Methionine is the signature residue of this site on carbon monoxide dehydrogenase subunit G from Paracoccaceae, recurring among leucines on the target's helices and again on its strands. A helical minibinder of 94 residues was mutated against this surface, and each design was compared with the best so far, called the baseline. All structures and effects on binding described here were computed, and none was measured in a laboratory.

Target sequence: MNLTTRTRLDDCPADIYARLSDPARLAHLNDSMQVIPTDPDAWTVKAQMNGADVEADLVCTVREAPDRLIYQATAQGLVITLEFVLSEEGDGTDLTVVLDFAGASMKGKMLMQGLKLMAPKMQTGLDKMVYKLARPT

Starting binder: EEEEEEDLTEEEREIVEVIEELFDAVLRFLRLFSPSFDEDAYPDDKEFRKSISLETRKKILRALLEAYAPAYGINVSPEKIDRLAAILLRRLAQ

Predicted starting complex, target first:
Amino acid sequence: MNLTTRTRLDDCPADIYARLSDPARLAHLNDSMQVIPTDPDAWTVKAQMNGADVEADLVCTVREAPDRLIYQATAQGLVITLEFVLSEEGDGTDLTVVLDFAGASMKGKMLMQGLKLMAPKMQTGLDKMVYKLARPT
Amino acid sequence: EEEEEEDLTEEEREIVEVIEELFDAVLRFLRLFSPSFDEDAYPDDKEFRKSISLETRKKILRALLEAYAPAYGINVSPEKIDRLAAILLRRLAQ
């Protein structure tokens, strides 16, 4: 399953790239989320939601400053790929974000069948997440 | 006990338990993805579950049941899928 959003931002690509290259900013989006460094390009993301823990392994697989970032996460047998593509537009940035979900295990493939039915809600969530992540705190 | 639900076979009871866990995992994943935007509207998992229509919840359960059977080599008729989905909807409504 593949979701894409595009937005124009007033800041230059280098500034946007710097904000997106710090996954700890995810913790600012959700008080129940923790981003814990494990290696220079790897983190554990933990979220607790009213009696349930969700954990993901996150890695940065591509760093082509200031043009491109790729993160890959694995959780519950899903492989999640998040790609940021930045291009200069005037004094600002044209940002494209691609979010891809794939089932890597039997459980993950079953989860994917359920998640596909929620694609419109997930698209809305992606648009809002990108709006928040790409702006200054 | 309060488990006087339908006369489930042992196999059917195992299926219901697995699918219930998978359904909860789908919703938790969606909530993890969504809380950054809807935290004020859905402060807990029960409110988030209620935000998903009954028809959509039924469709998710059917999709999980239809994926489960081939993955484990189990032959589940459309009639059994409908029956198990109805049981699961009642269990998850609480």

## Design 1: F33Y+F48V

Binder F33, in helix 1, lay against target L99, M122 and G125, while F48, in helix 2, rested on target K121. The pair was predicted to bind worse and was dropped. Y33 added target F101 and hydrogen bonds to the backbone of M122 and L126, but V48 had no lasting contact. The shorter side chain at 48 may have cost more than the new hydroxyl gained.

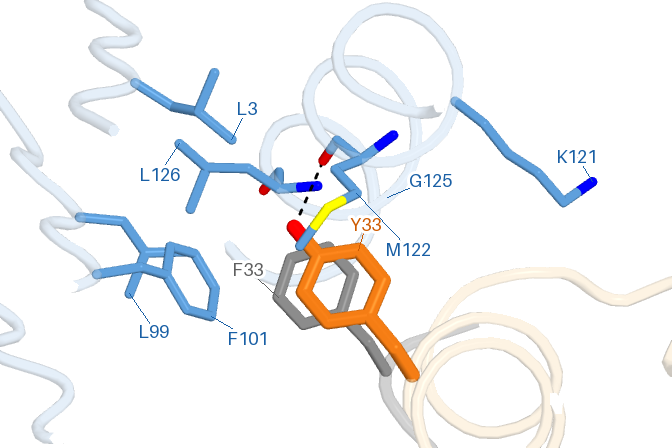
F33Y among target L99, F101, M122 and L126, with the old side chain in gray, the new one in orange and target residues in blue. Dashes in these pictures mark polar contacts in a single prediction; the discussion ignores those that don't recur across predictions.

## Design 2: K59E

In binder helix 3, K59 only grazed target L117. Computed binding was essentially unchanged, so lysine stayed. E59 grazed the same residue, suggesting that charge mattered little at this edge.

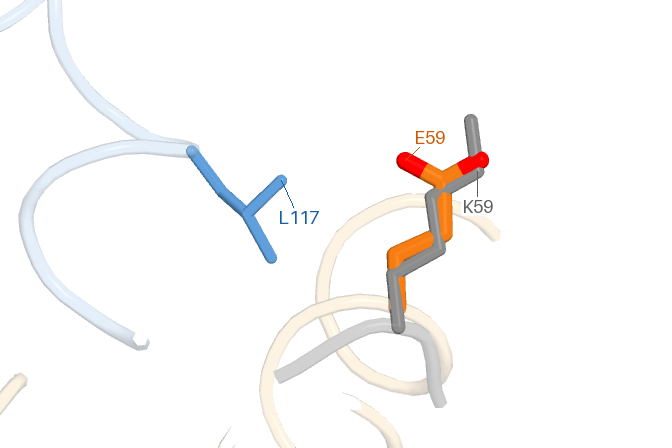
K59E beside target L117.

## Design 3: S36I+D38G+F48V

Binder S36, in helix 1, had no stable partner, loop residue D38 brushed target K128, and F48 met target K121. By the model, this design was far less likely to bind. It could not be placed reliably, so no contacts explain the loss, although glycine may have loosened the loop.

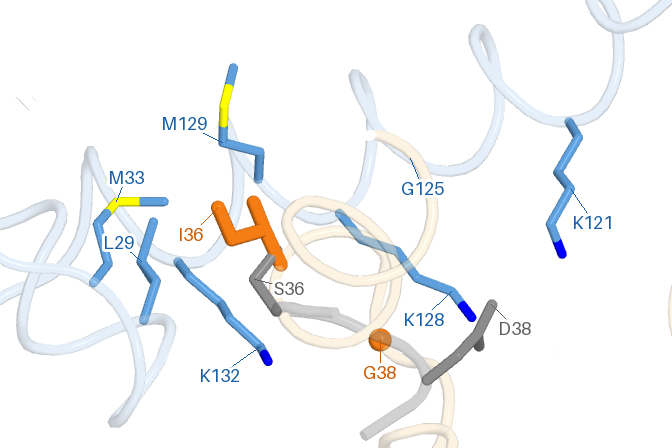
S36I+D38G laid onto the baseline pose, near target M33, K128, M129 and K132.

## Design 4: A63G

The methyl group of binder A63, in helix 3, sat against target Q113. Removing it had a large negative predicted effect. G63 only skimmed target L117, and binder L22, I60 and A71 lost their packing with target K107, L117 and M106, respectively. Glycine probably weakened the helix as well as the local fit.

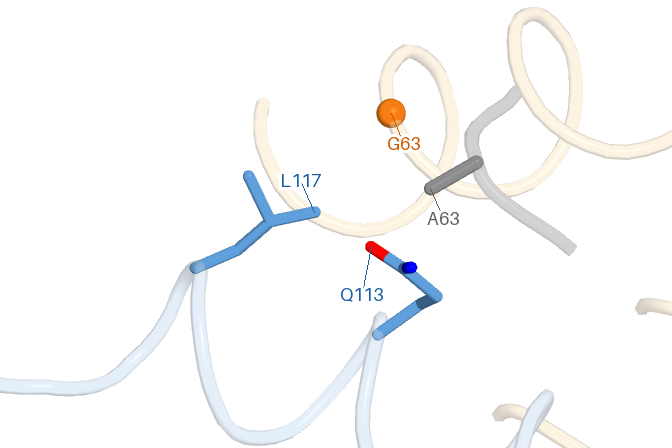
A63G with target Q113 and L117.

## Design 5: Y72W

Binder Y72, in helix 3, leaned on target M106 and M110. With tryptophan there, computed binding went down. W72 found no consistent partner, and neighboring A71 lost target M106. The larger ring may not have fitted against these methionines.

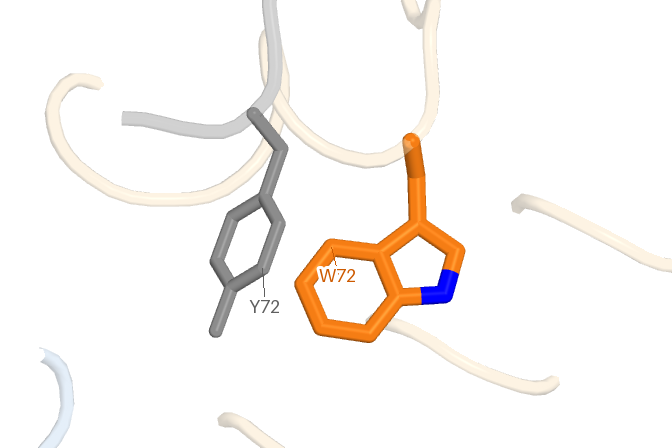
Y72W with the old binder laid onto the new pose and no target residue near enough to draw.

## Design 6: L22R+F29Y

In binder helix 1, L22 contacted target K107, M110 and L111, and F29 contacted target L78. The mutations were predicted to destabilize the complex severely, and no trustworthy pose emerged. Arginine beside a lysine, or a hydroxyl in nonpolar surroundings, could each have been responsible.

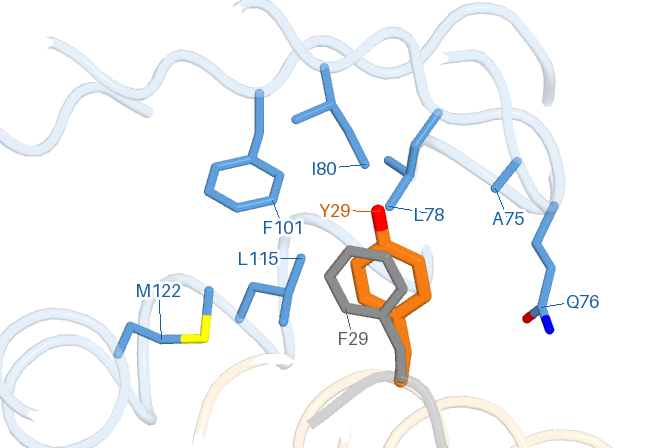
F29Y amid target A75, L78, I80, F101 and L115.

## Design 7: F33Y+P35L

Binder F33 was seated on target L99, M122 and G125, and P35, also in helix 1, lightly touched target N30. This design was predicted to bind better and became the baseline.

Y33 packed against target L99, F101 and M122 and hydrogen-bonded to the M122 backbone. L35 reached target M49 and made a backbone hydrogen bond to target N30, while binder D38 gained a salt bridge with target K128. Replacing proline frees a backbone NH, which may have helped this segment settle. Since F33Y had also appeared in design 1, the accompanying mutation seemed to matter, but neither was tested alone.

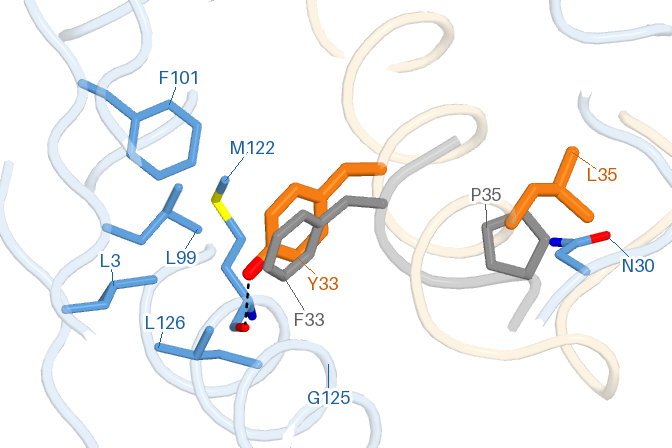
F33Y+P35L with target N30, L99, F101 and M122.

## Design 8: I60M

From binder helix 3, I60 pressed on target L117 and M118. The predicted effect was neutral, and isoleucine was retained. M60 kept both partners and added target G114, while binder F48 lost its packing on target K121, so gains and losses may have cancelled.

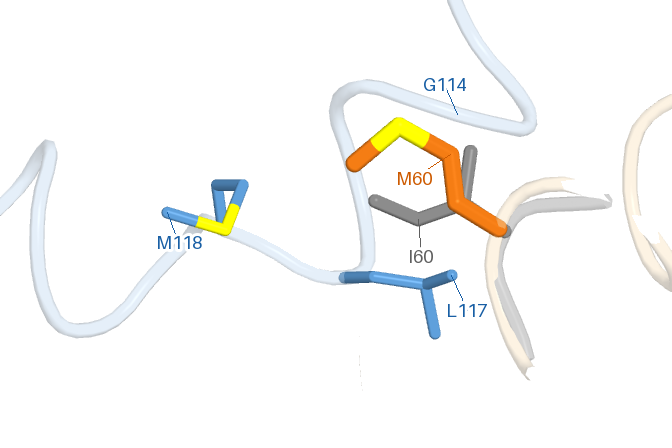
I60M next to target G114, L117 and M118.

## Design 9: R28P+Y42F+A63V

Binder R28 in helix 1 and Y42 in a loop had glancing contacts with target M49 and K121, respectively, and A63 met target Q113. Computed binding fell sharply, leaving no dependable pose to inspect. Proline inside a helix is a plausible cause, though valine is also a poorer helix former than alanine.

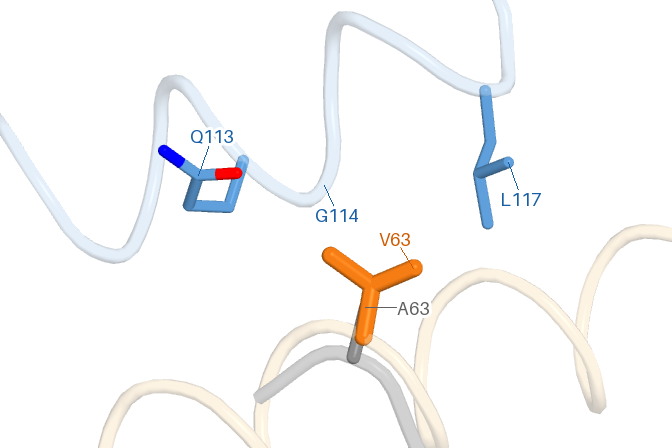
A63V near target Q113, G114 and L117.

## Design 10: A25S+V26L+R31W

Along binder helix 1, A25 just reached target Q76, K107 and L111, V26 lay on target L111 and G114, and R31 lay on target M49. The combination was predicted to stabilize the complex and was carried forward as the baseline.

S25 hydrogen-bonded to target Q76 and K107, L26 fitted against target G114 and L115, and W31 covered target A47, Q48 and M49. Binder R28, F29 and L32 also gained contacts on the target's strands. A small hydroxyl plausibly suited the polar spot while larger nonpolar groups filled space, but their shares could not be separated.

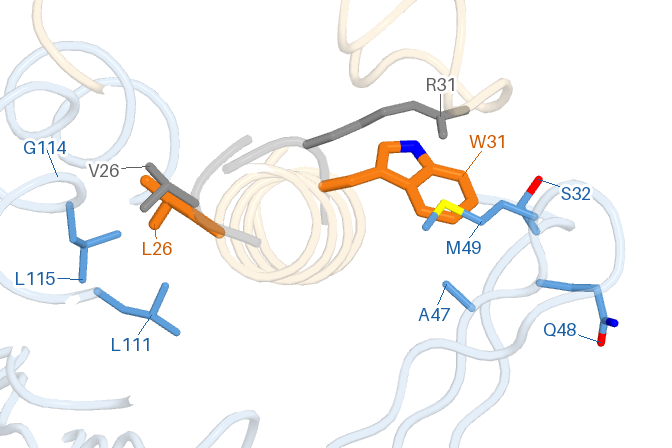
V26L+R31W with target A47, Q48, M49, G114 and L115.

## Design 11: S25I+Y33F+D38N

Binder S25 had hydrogen bonds to target Q76 and K107, Y33 bonded to the target M122 backbone, and D38 paired with target K128. The model rated this design much less likely to bind. I25 and F33 still packed but lacked those bonds, and N38 formed no salt bridge. Taken together, these polar interactions appeared important.

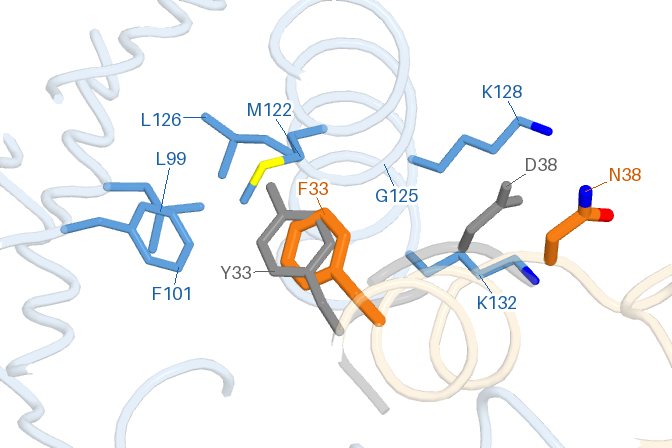
Y33F+D38N with target L99, F101, M122, K128 and K132.

## Design 12: D40E+I52E+A63Y

In the binder's loops, D40 formed a salt bridge with target K128 and I52 touched target M118, while A63 in helix 3 faced target Q113. The predicted effect was negative. E40 lost its bridge, E52 traded M118 for a bridge to target K121, and Y63 hydrogen-bonded to Q113 and reached target L117. The new bonds apparently did not repay what the loops gave up.

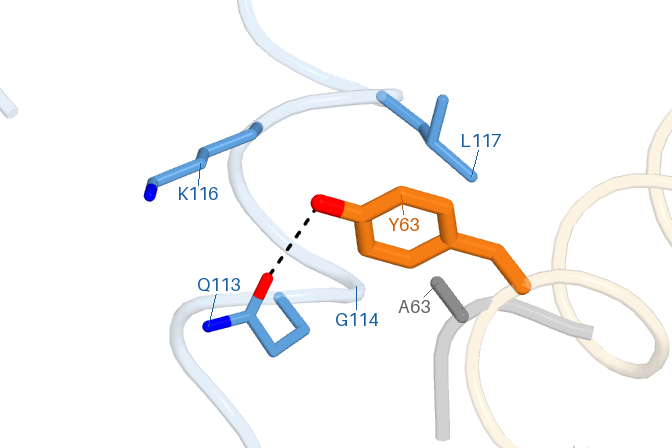
A63Y beside target Q113, G114, K116 and L117.

## Design 13: D38E+S51W+Y68L

Binder D38 was bridged to target K128, S51 in helix 2 grazed target K121, and Y68 in helix 3 rested on target M110. Predicted binding worsened. W51 gained packing on target M118 and K121, and L68 kept M110, but E38 lost the bridge and binder F37 lost its backbone bond to target M129. Side-chain length at 38 may matter as well as charge, although it was not tested separately.

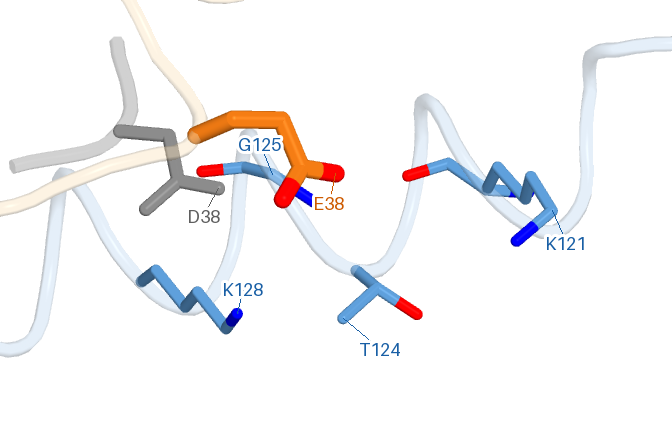
D38E near target K121, G125 and K128.

## Design 14: F29Y+L32Y+I60Y

Binder F29 was nestled among target A75, L78, I80, F101 and L115. L32, also in helix 1, lay on target V54 and E55, and I60 on target L117 and M118. The tyrosines were predicted to destabilize the complex greatly. The binder shifted: Y29 left the pocket to hydrogen-bond with target Q76, Y32 lay on target A52 and V54, and Y60 bonded to the target M110 backbone. A pocket that disfavors a hydroxyl would fit both this result and design 6, though other mutations accompanied F29Y each time.

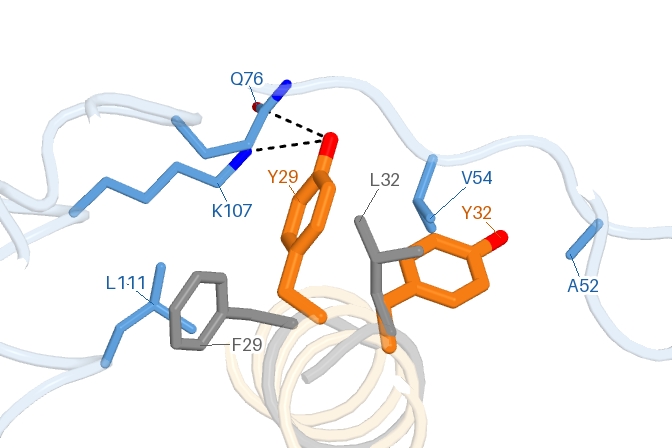
F29Y+L32Y with the old binder laid onto the new pose, near target A52, V54, Q76, K107 and L111.

## Design 15: F48W

In this baseline, binder F48 made only faint contact with target K121. Computed binding held about level, and phenylalanine stayed. W48 merely brushed target M49 and K121, so the larger ring probably buried little extra surface.

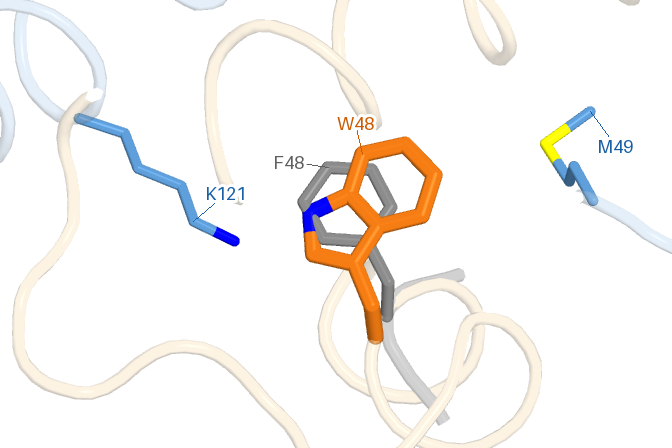
F48W with target M49 and K121.

## Design 16: I60M

Binder I60 still lay against target L117 and M118. With methionine, the design was more likely to bind, by the model, and became the baseline. M60 had the same partners, so the contacts do not explain the gain. As this mutation was neutral in design 8, its value may have depended on the helix 1 changes adopted since.

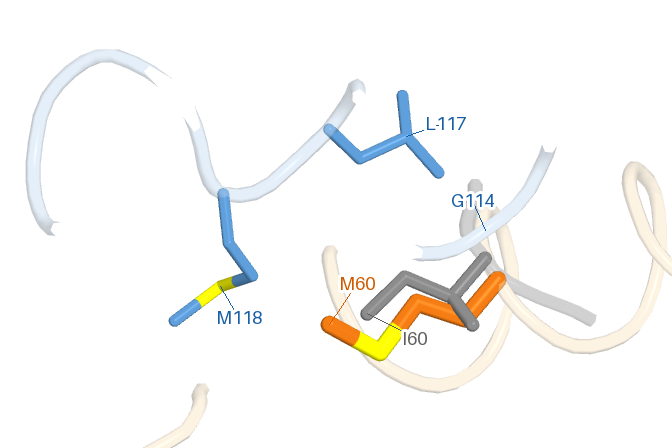
I60M alongside target G114, L117 and M118.

## The resulting binder

Design 16 was the best overall. It carried A25S+V26L+R31W+F33Y+P35L+I60M and was predicted to bind far better than the starting binder, with a confidently modelled interface.

Final binder: EEEEEEDLTEEEREIVEVIEELFDSLLRFLWLYSLSFDEDAYPDDKEFRKSISLETRKKMLRALLEAYAPAYGINVSPEKIDRLAAILLRRLAQ

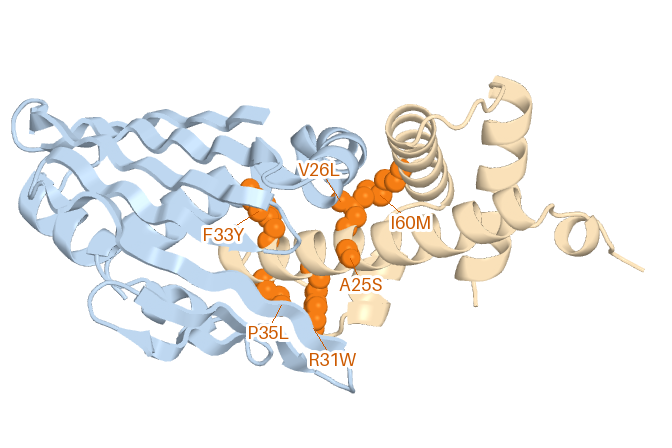
The whole final complex, with the target in pale blue, the binder in pale orange and side chains that differ from the start as orange spheres.

## What the predictions favored

Binder helix 1 carried much of the modelled interface. The predictions favored leucines at 22, 26 and 30 against the target's helical methionines and leucines, phenylalanine at 29 in the nonpolar pocket, and tryptophan at 31 over the strands. Hydrogen bonds came from serine at 25, tyrosine at 33 and the backbones of L35 and F37, and loop aspartates at 38 and 40 paired with target K128. Most of these preferences were inferred from grouped mutations or from contacts alone.

On binder helix 3, single mutations supported alanine over glycine at 63, tyrosine over tryptophan at 72 and, in the final background, methionine at 60. K59E and F48W made little difference. The predictions went against designs that put proline or glycine into a contacting helix, brought charge or a hydroxyl to the nonpolar contacts at 22, 29 or 52, or replaced the aspartates facing target K128.